A minibinder and its interface with a four helix bundle protein

We start with a 92-residue minibinder that rests its first and fourth helices against the target, a four helix bundle protein from Flavobacteriales. All the structures and binding outcomes here are computed estimates, and none has been measured.

The target sequence: MSENSIIGQKSFEFAICIVNFYKKFTAEKKEFIISKQIMRSGTSIGANVREALNGQSKADFIHKLSIAQKECDETIYWLELLKATDYIEESEFINLHSGALELLKIIRSIIITSKKNL

The starting design: SDEDFAYVVKYMIKSTQNNIKAAQKAAKENPDEAKPYGKLEKGLRALLKKLEAPGPDAADLRKAAEAAKSKLGPIKNPSYFAQNLQYVLWIL

Backbone model:
């Protein structure tokens, strides 16, 4: 039922990583403000991708992916902030940051390609 | 850009490969539908061949994706394949 496209699969897998990160990070670091932002934005990527895949039109598809793109940008920002303030360990940062960057690149390329072929 | 299209094609290749595997699995699990899943698989393989060709053309890819989508009619539960092919067509 769930993910029937690569972007749907990858964004859901990333959401799982975000949830697991949130649980561990809040327990270990007792940081609850920035981590809530990452939880919301990081899981919203996949939620908006799912809405795009179930959309009613090409315009709706592009619109929902554009929202997912903004959520990627926000997630990257919060991760970089955690890194700059020494809250997040290097290996965890690299893992989540590269995952978010990969999603951003895929989603951006889909949007650009889809708009070109209107 | 051409870089964006090439990157998207790379992901369409992976998605189409997964759909071919899913069609093969569905045929095995539903022997009464082996023939229509075989025709779907042929359509998906034709699409994959065009995706893997040098300099793939969006119009040719669209035709191949529409041809694969046309194989879904006899399939009892086509939504998995229909959704992915519609996703491909919205990109193309």
């Amino acid at each position: 039922m769930s993910e029937n496209s690569i972007i749907g699969q990858k964004s859901f897998e990333f959401a799982i990583c975000i949830v697991n990160f949130y649980k561990k990070f809040t327990a270990e670091k007792k940081e609850f403000i920035i981590s809530k932002q990452i939880m919301r934005s990081g899981t919203s990527i996949g939620a908006n991708v799912r809405e795009a895949l179930n959309g009613q039109s090409k315009a709706d598809f592009i619109h929902k992916l554009s929202i997912a793109q903004k959520e990627c940008d926000e997630t990257i920002y919060w991760l970089e902030l955690l890194k700059a303030t020494d809250y997040i360990e290097e290996s965890e940062f690299i893992n989540l940051h590269s995952g978010a960057l990969e999603l951003l690149k895929i989603i951006r390329s889909i949007i650009i390609t889809s708009k070109k072929n209107l | 850009s051409d870089e964006d299209f090439a990157y998207v094609v790379k992901y369409m290749i992976k998605s189409t490969q997964n759909n071919i595997k899913a069609a093969q699995k569905a045929a095995k699990e539903n022997p009464d539908e082996a023939k229509p899943y075989g025709k779907l698989e042929k359509g998906l393989r034709a699409l994959l061949k065009k995706l893997e060709a040098p300099g793939p053309d969006a119009a040719d890819l669209r035709k191949a994706a529409e041809a694969a989508k046309s194989k879904l009619g006899p399939i009892k539960n086509p939504s998995y394949f229909a959704q992915n092919l519609q996703y491909v067509l919205w990109i193309l």

On the binder's first helix, Asp4, Tyr7 and Val8 lie along the target stretch from Lys105 to Ile112, while Tyr11 and Lys14 reach target Ile6. On the fourth helix, Tyr80 and Gln83 meet target Asn4, and Tyr87, Trp90 and Ile91 gather around target Phe61. Every mutation is in the binder, and we compare each mutant with the best design so far, which we call the working design.

For the Tyr7→Met mutant, the predicted strength of binding persists. The tyrosine, on the first helix, lies against target Lys105 and Ile106. Methionine keeps both neighbours and adds target Ser109, so a flexible nonpolar chain can apparently stand in for the ring. A tie leaves the working design as it is.

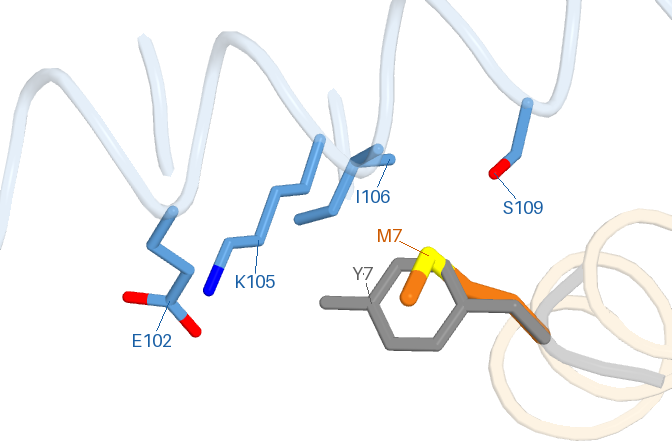
Tyr7→Met near target Lys105, Ile106 and Ser109, with the old side chain in gray, the new one in orange and the target's residues in blue. Throughout, dashed lines are the polar contacts of just the one model drawn; only those that persist from model to model count as bonds in the text.

The Trp90→Phe change seems to do nothing to modelled binding. On the fourth helix, tryptophan spreads over target Gly55 through Lys58 and onto Phe61. Phenylalanine gives up target Gln56 and a backbone hydrogen bond to Lys58, but the smaller ring appears to cover enough of the patch.

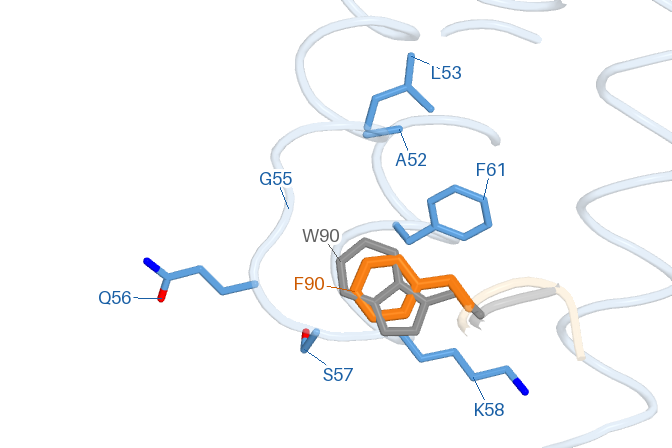
Trp90→Phe beside target Gly55 through Lys58 and Phe61.

In silico, Asp4→Leu should lower affinity for the target. Both side chains, early in the first helix, touch target Ser109 and Ile112, but only aspartate can accept a hydrogen bond from the serine. Losing that bond is the likely cost.

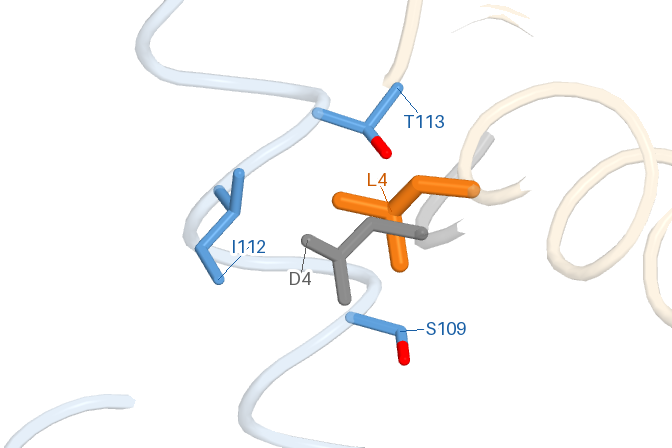
Asp4→Leu with target Ser109, Ile112 and Thr113.

Here's the takeaway for Leu92→His: predicted binding deteriorates. This residue ends the binder chain, and its backbone hydrogen-bonds to target Asn117 with either side chain. The contacts don't explain the drop.

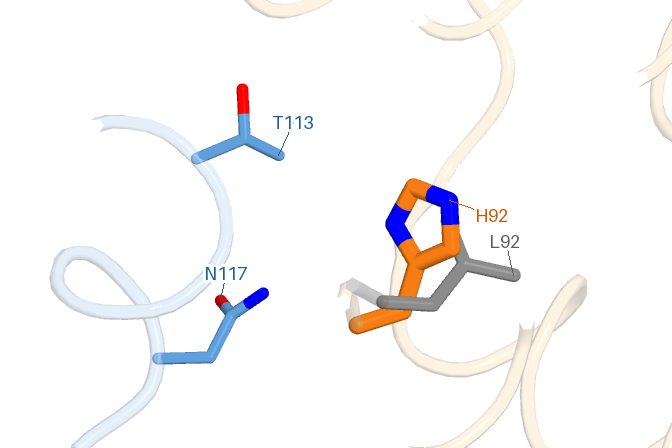
Leu92→His near target Thr113 and Asn117.

As far as binding the target goes, Trp90→Asp is expected to be detrimental. Aspartate keeps target Phe61 and the backbone bond to Ser114, but lets go of the whole stretch from Gly55 to Lys58. A short, charged group is probably a poor substitute for a broad ring here.

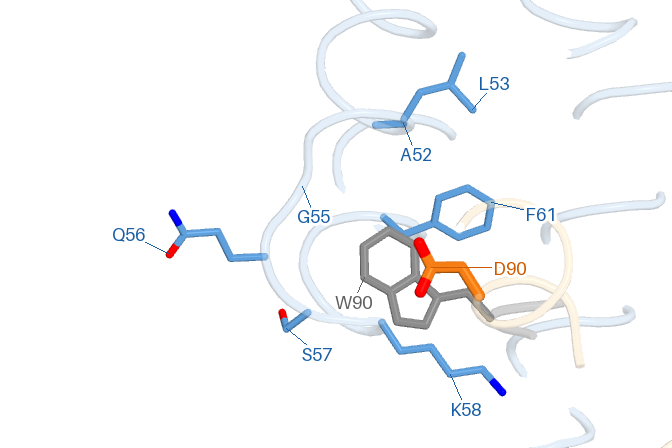
Trp90→Asp facing target Gly55 through Lys58 and Phe61.

The Ser79→Tyr change is neutral for computed binding. Neither residue makes lasting contact with the target from this spot on the fourth helix. Elsewhere, binder Ser15 gains a hydrogen bond to the backbone of target Ile6, with no evident benefit.

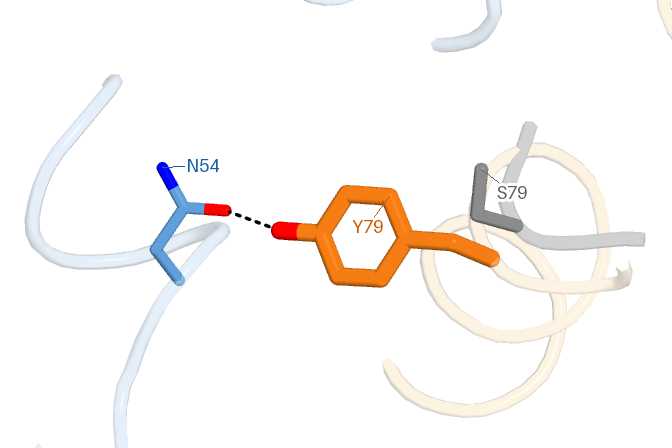
Ser79→Tyr shown with target Asn54.

With Phe5→Tyr, the modelled strength of binding is maintained. Either ring only grazes target Thr113 from the first helix, so the added hydroxyl seems to have little to do.

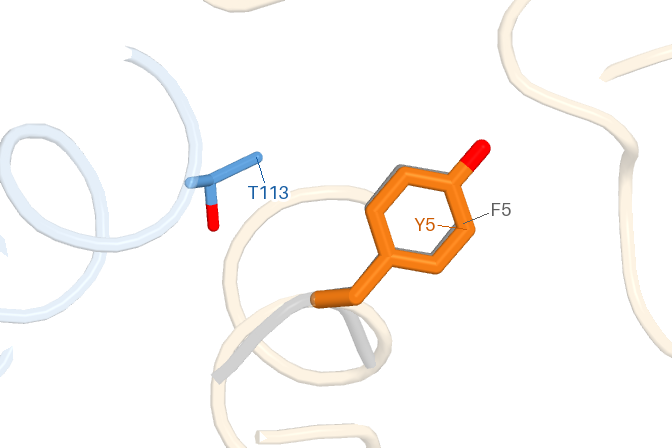
Phe5→Tyr next to target Thr113.

The Ile91→Thr change seems to help predicted binding. At the end of the fourth helix, isoleucine presses against target Phe61, Ile110 and Thr113, and its backbone bonds to Asn117. Threonine keeps only Ile110 and Thr113 of these, and forms a backbone-to-backbone hydrogen bond with target Ser114. A smaller side chain may let the two main chains settle together. Other contacts shift too: binder Ser15 bonds to target Ile6, while binder Tyr87 leaves target Ile7 and binder Trp90 loses its bond to target Lys58. This mutant becomes the working design.

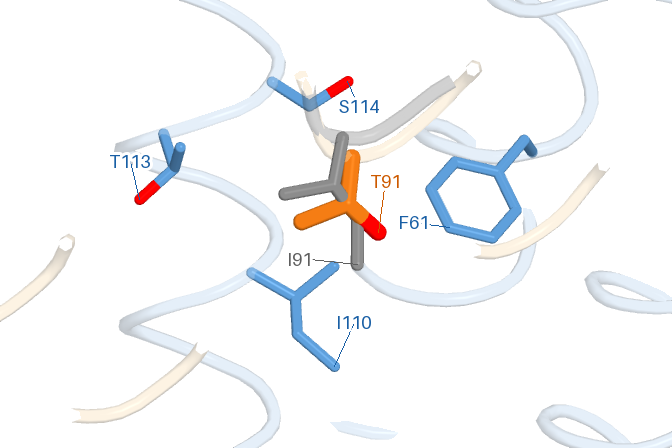
Ile91→Thr among target Phe61, Ile110, Thr113 and Ser114.

By computation, Asn18→Met should not alter affinity. The asparagine, on the first helix, only brushes target Ile6 and Gln9, whereas methionine lies along target Asn4, Ser5 and Ile6. Binder Asn19 and Tyr80 also gain hydrogen bonds nearby. So a busier interface need not be a better one, and we keep asparagine.

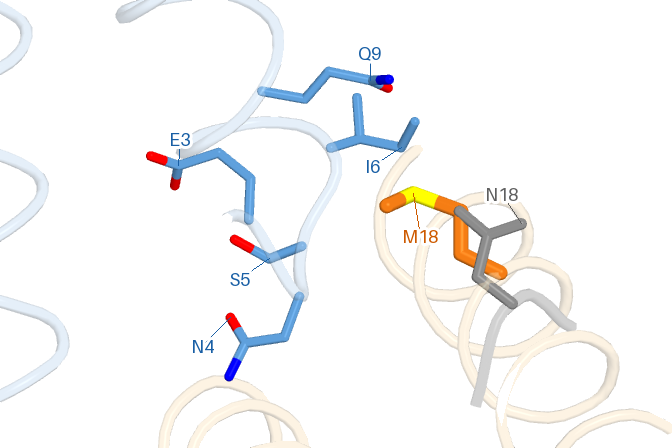
Asn18→Met alongside target Glu3 through Ile6 and Gln9.

The takeaway for Lys14→Leu is that predicted binding holds steady. Both first-helix side chains lean on target Ile6. That suggests the contact uses the hydrocarbon part of lysine, which leucine can replace.

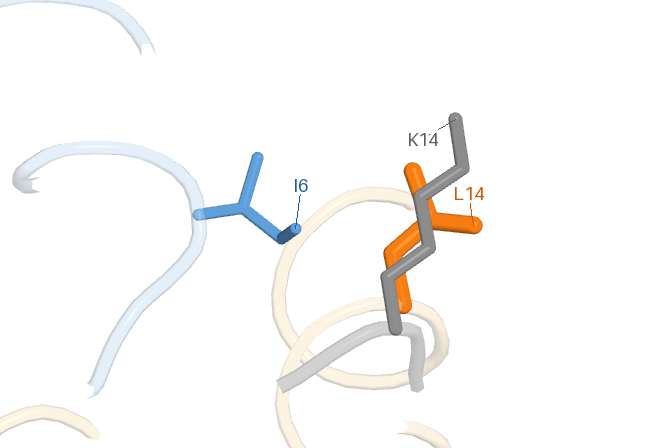
Lys14→Leu beside target Ile6.

For binding the target, Thr91→Tyr is predicted to be detrimental. The ring reaches target Phe61, but the backbone bond with target Ser114 gives way to one with Thr113. Further off, binder Gln83 loses its hold on target Leu53 and Asn54. Bulk here may push the helix out of register, which fits the advantage of threonine over isoleucine.

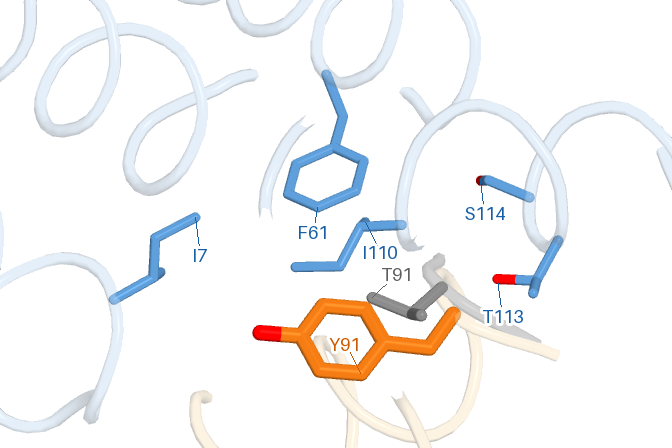
Thr91→Tyr with target Phe61, Ile110, Thr113 and Ser114.

Trp90→Phe, now alongside Thr91, seems to make no difference to computed binding. Phenylalanine drops target Gly55 and Gln56 but holds Ser57, Lys58 and Phe61, and binder Gln86 bonds to the backbone of target Gly55. Again either aromatic seems to serve, and tryptophan stays.

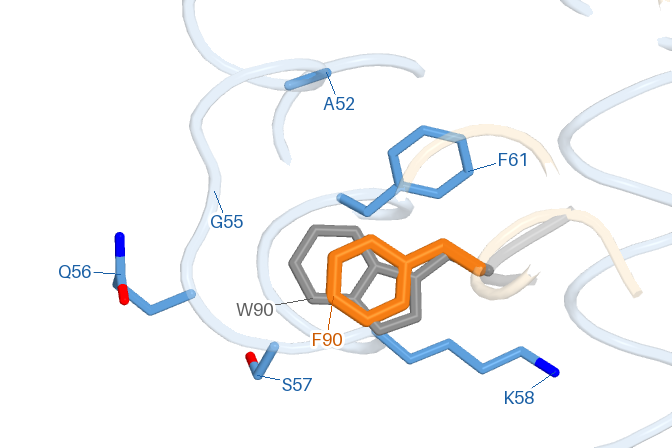
Trp90→Phe near target Ala52, Gly55 through Lys58 and Phe61.

In silico, Tyr7→Val should raise affinity for the target. Valine leaves target Lys105 and Ile106 and touches Ser109 instead. Methionine reached that serine too, with no gain, so this contact alone is an unlikely explanation. Perhaps a compact side chain lets the first helix sit more comfortably. The working design now carries Val7 and Thr91.

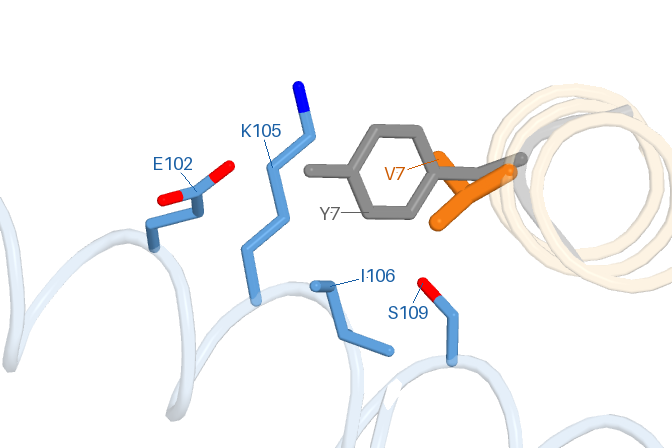
Tyr7→Val with target Glu102, Lys105, Ile106 and Ser109.

Here's the prediction for Tyr87→Phe: binding deteriorates. From the fourth helix, both rings contact target Leu53 and Phe61, but phenylalanine trades target Ser5 for Ile7 and Ile110. The hydroxyl may suit the polar edge of this otherwise greasy patch, although no hydrogen bond from it appears in the working design.

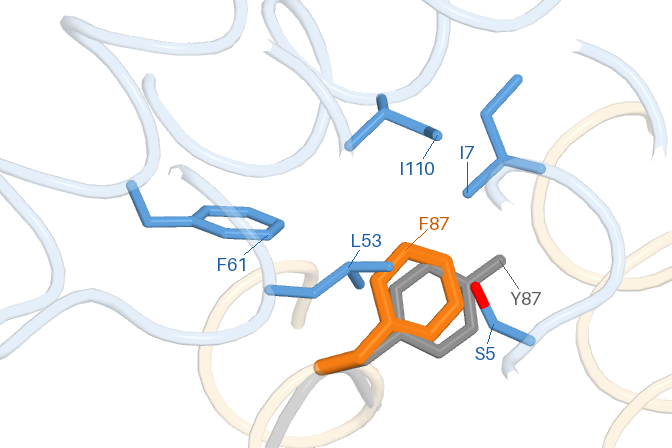
Tyr87→Phe among target Ser5, Ile7, Leu53, Phe61 and Ile110.

As far as modelled binding goes, Tyr80→Trp is neutral. Both residues rest on target Asn4 and bond to it through their backbone. Tryptophan also reaches target Met1 and Glu3, but covering more of a presumably mobile chain end may be worth little.

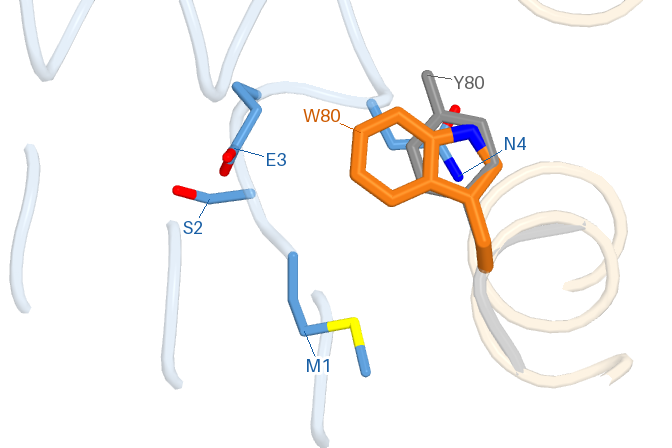
Tyr80→Trp beside target Met1 through Asn4.

The Gln83→Lys change is expected to be neutral for binding. Glutamine nestles against target Asn4 and Leu53 and hydrogen-bonds to Asn54. Lysine keeps just the bond, while binder Asn84 takes up contact with target Asn4. A long polar side chain able to make that bond may be enough.

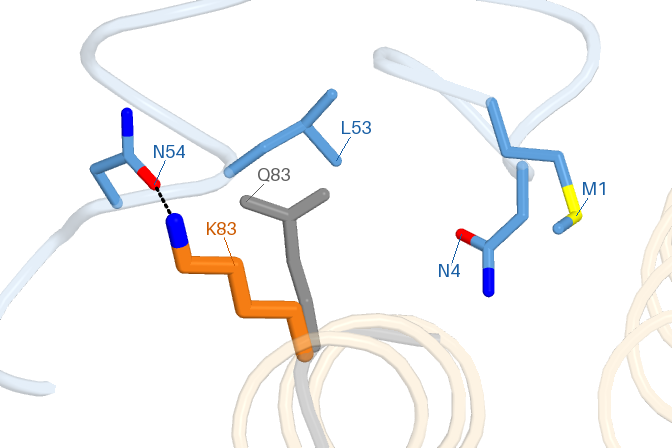
Gln83→Lys near target Asn4, Leu53 and Asn54.

For the Trp90→Lys mutant, the predicted strength of binding shrinks sharply. Lysine still touches target Phe61 and bonds to the backbone of Gly55, but it leaves Gln56 through Lys58 uncovered, and binder Tyr87 slips off target Phe61. With both charges faring badly at position 90, the missing aromatic face is the likeliest common cause.

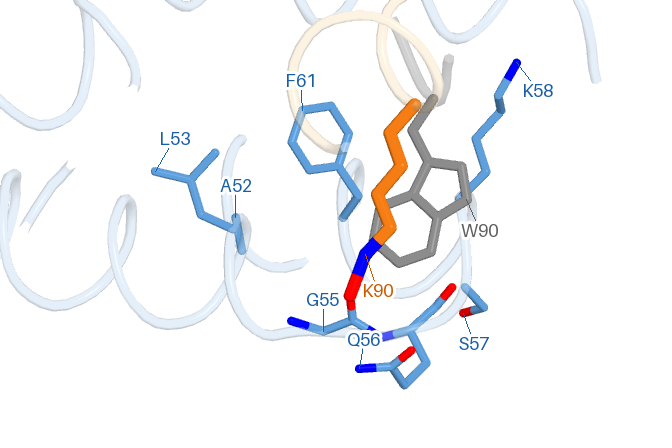
Trp90→Lys with target Leu53, Gly55 through Lys58 and Phe61.

The Tyr80→Phe change seems to leave computed binding alone. The ring still lies on target Asn4 and the backbone bond remains, so the hydroxyl looks dispensable in this working design.

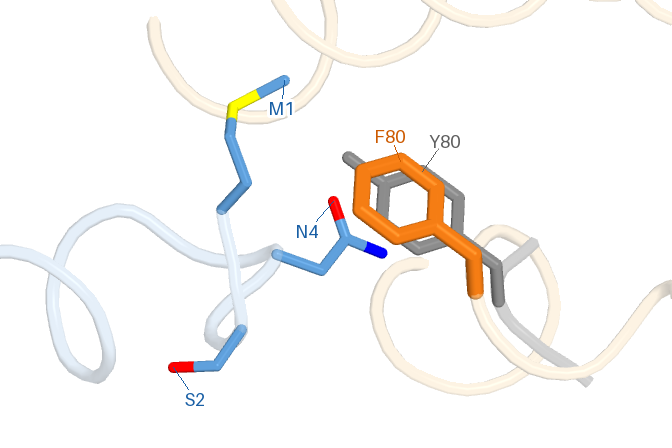
Tyr80→Phe next to target Met1, Ser2 and Asn4.

In the model, Asn84→Phe should raise affinity for the target. The asparagine, on the fourth helix, scarcely reaches target Asn4, whereas phenylalanine lies against it. Around them, binder Ser15, Asn19 and Tyr80 gain hydrogen bonds to the backbone of target Ile6, Asn4 and Glu3 respectively, though binder Thr91 loses touch with target Thr113. The ring may steady the target's N-terminal segment where those polar groups can reach it. We carry this mutation forward.

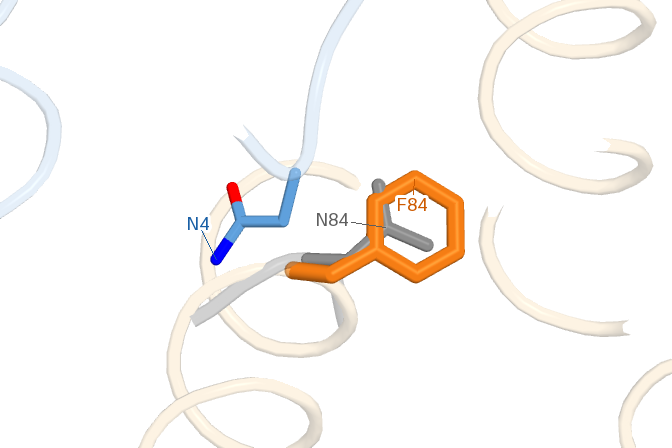
Asn84→Phe beside target Asn4.

The best design overall is therefore Tyr7→Val/Asn84→Phe/Ile91→Thr. It is predicted to bind far better than the starting design, and its interface is modelled with confidence.

Its sequence: SDEDFAVVVKYMIKSTQNNIKAAQKAAKENPDEAKPYGKLEKGLRALLKKLEAPGPDAADLRKAAEAAKSKLGPIKNPSYFAQFLQYVLWTL

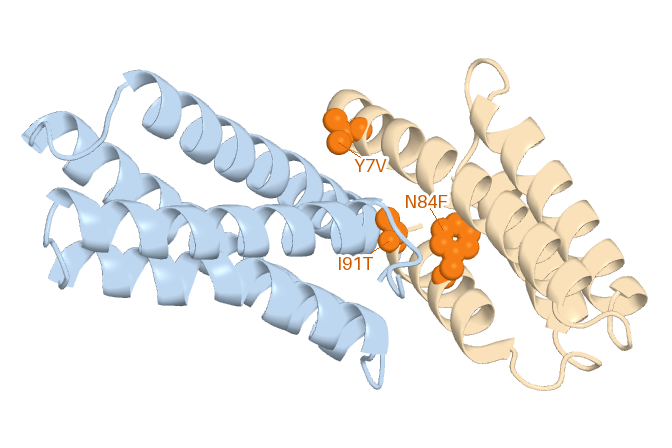
The whole complex, with the target in pale blue, the binder in pale orange and the side chains of Tyr7→Val/Asn84→Phe/Ile91→Thr as orange spheres.

So what does this target want from a binder? Around target Phe61, the predictions favor an aromatic ring at binder position 90, either tryptophan or phenylalanine, and tyrosine at 87. Beside them they favor a small threonine at 91, whose backbone meets target Ser114. At target Asn4, they favor phenylalanine at binder position 84, while accepting any of the three aromatics tried at 80, and glutamine or lysine at 83 to bond with target Asn54.

On the first helix, the predictions favor a hydrogen-bonding aspartate at 4 and a compact valine at 7, both facing target Ser109. Binder Val8 and Tyr11 cover the target's isoleucines, though no mutant tests them, and the mutations at binder positions 5, 14, 18 and 79 make little predicted difference. What the predictions advise against is a charged residue at 90, a bulky ring at 91, removing the hydroxyl at 87, leucine at 4 and histidine at 92.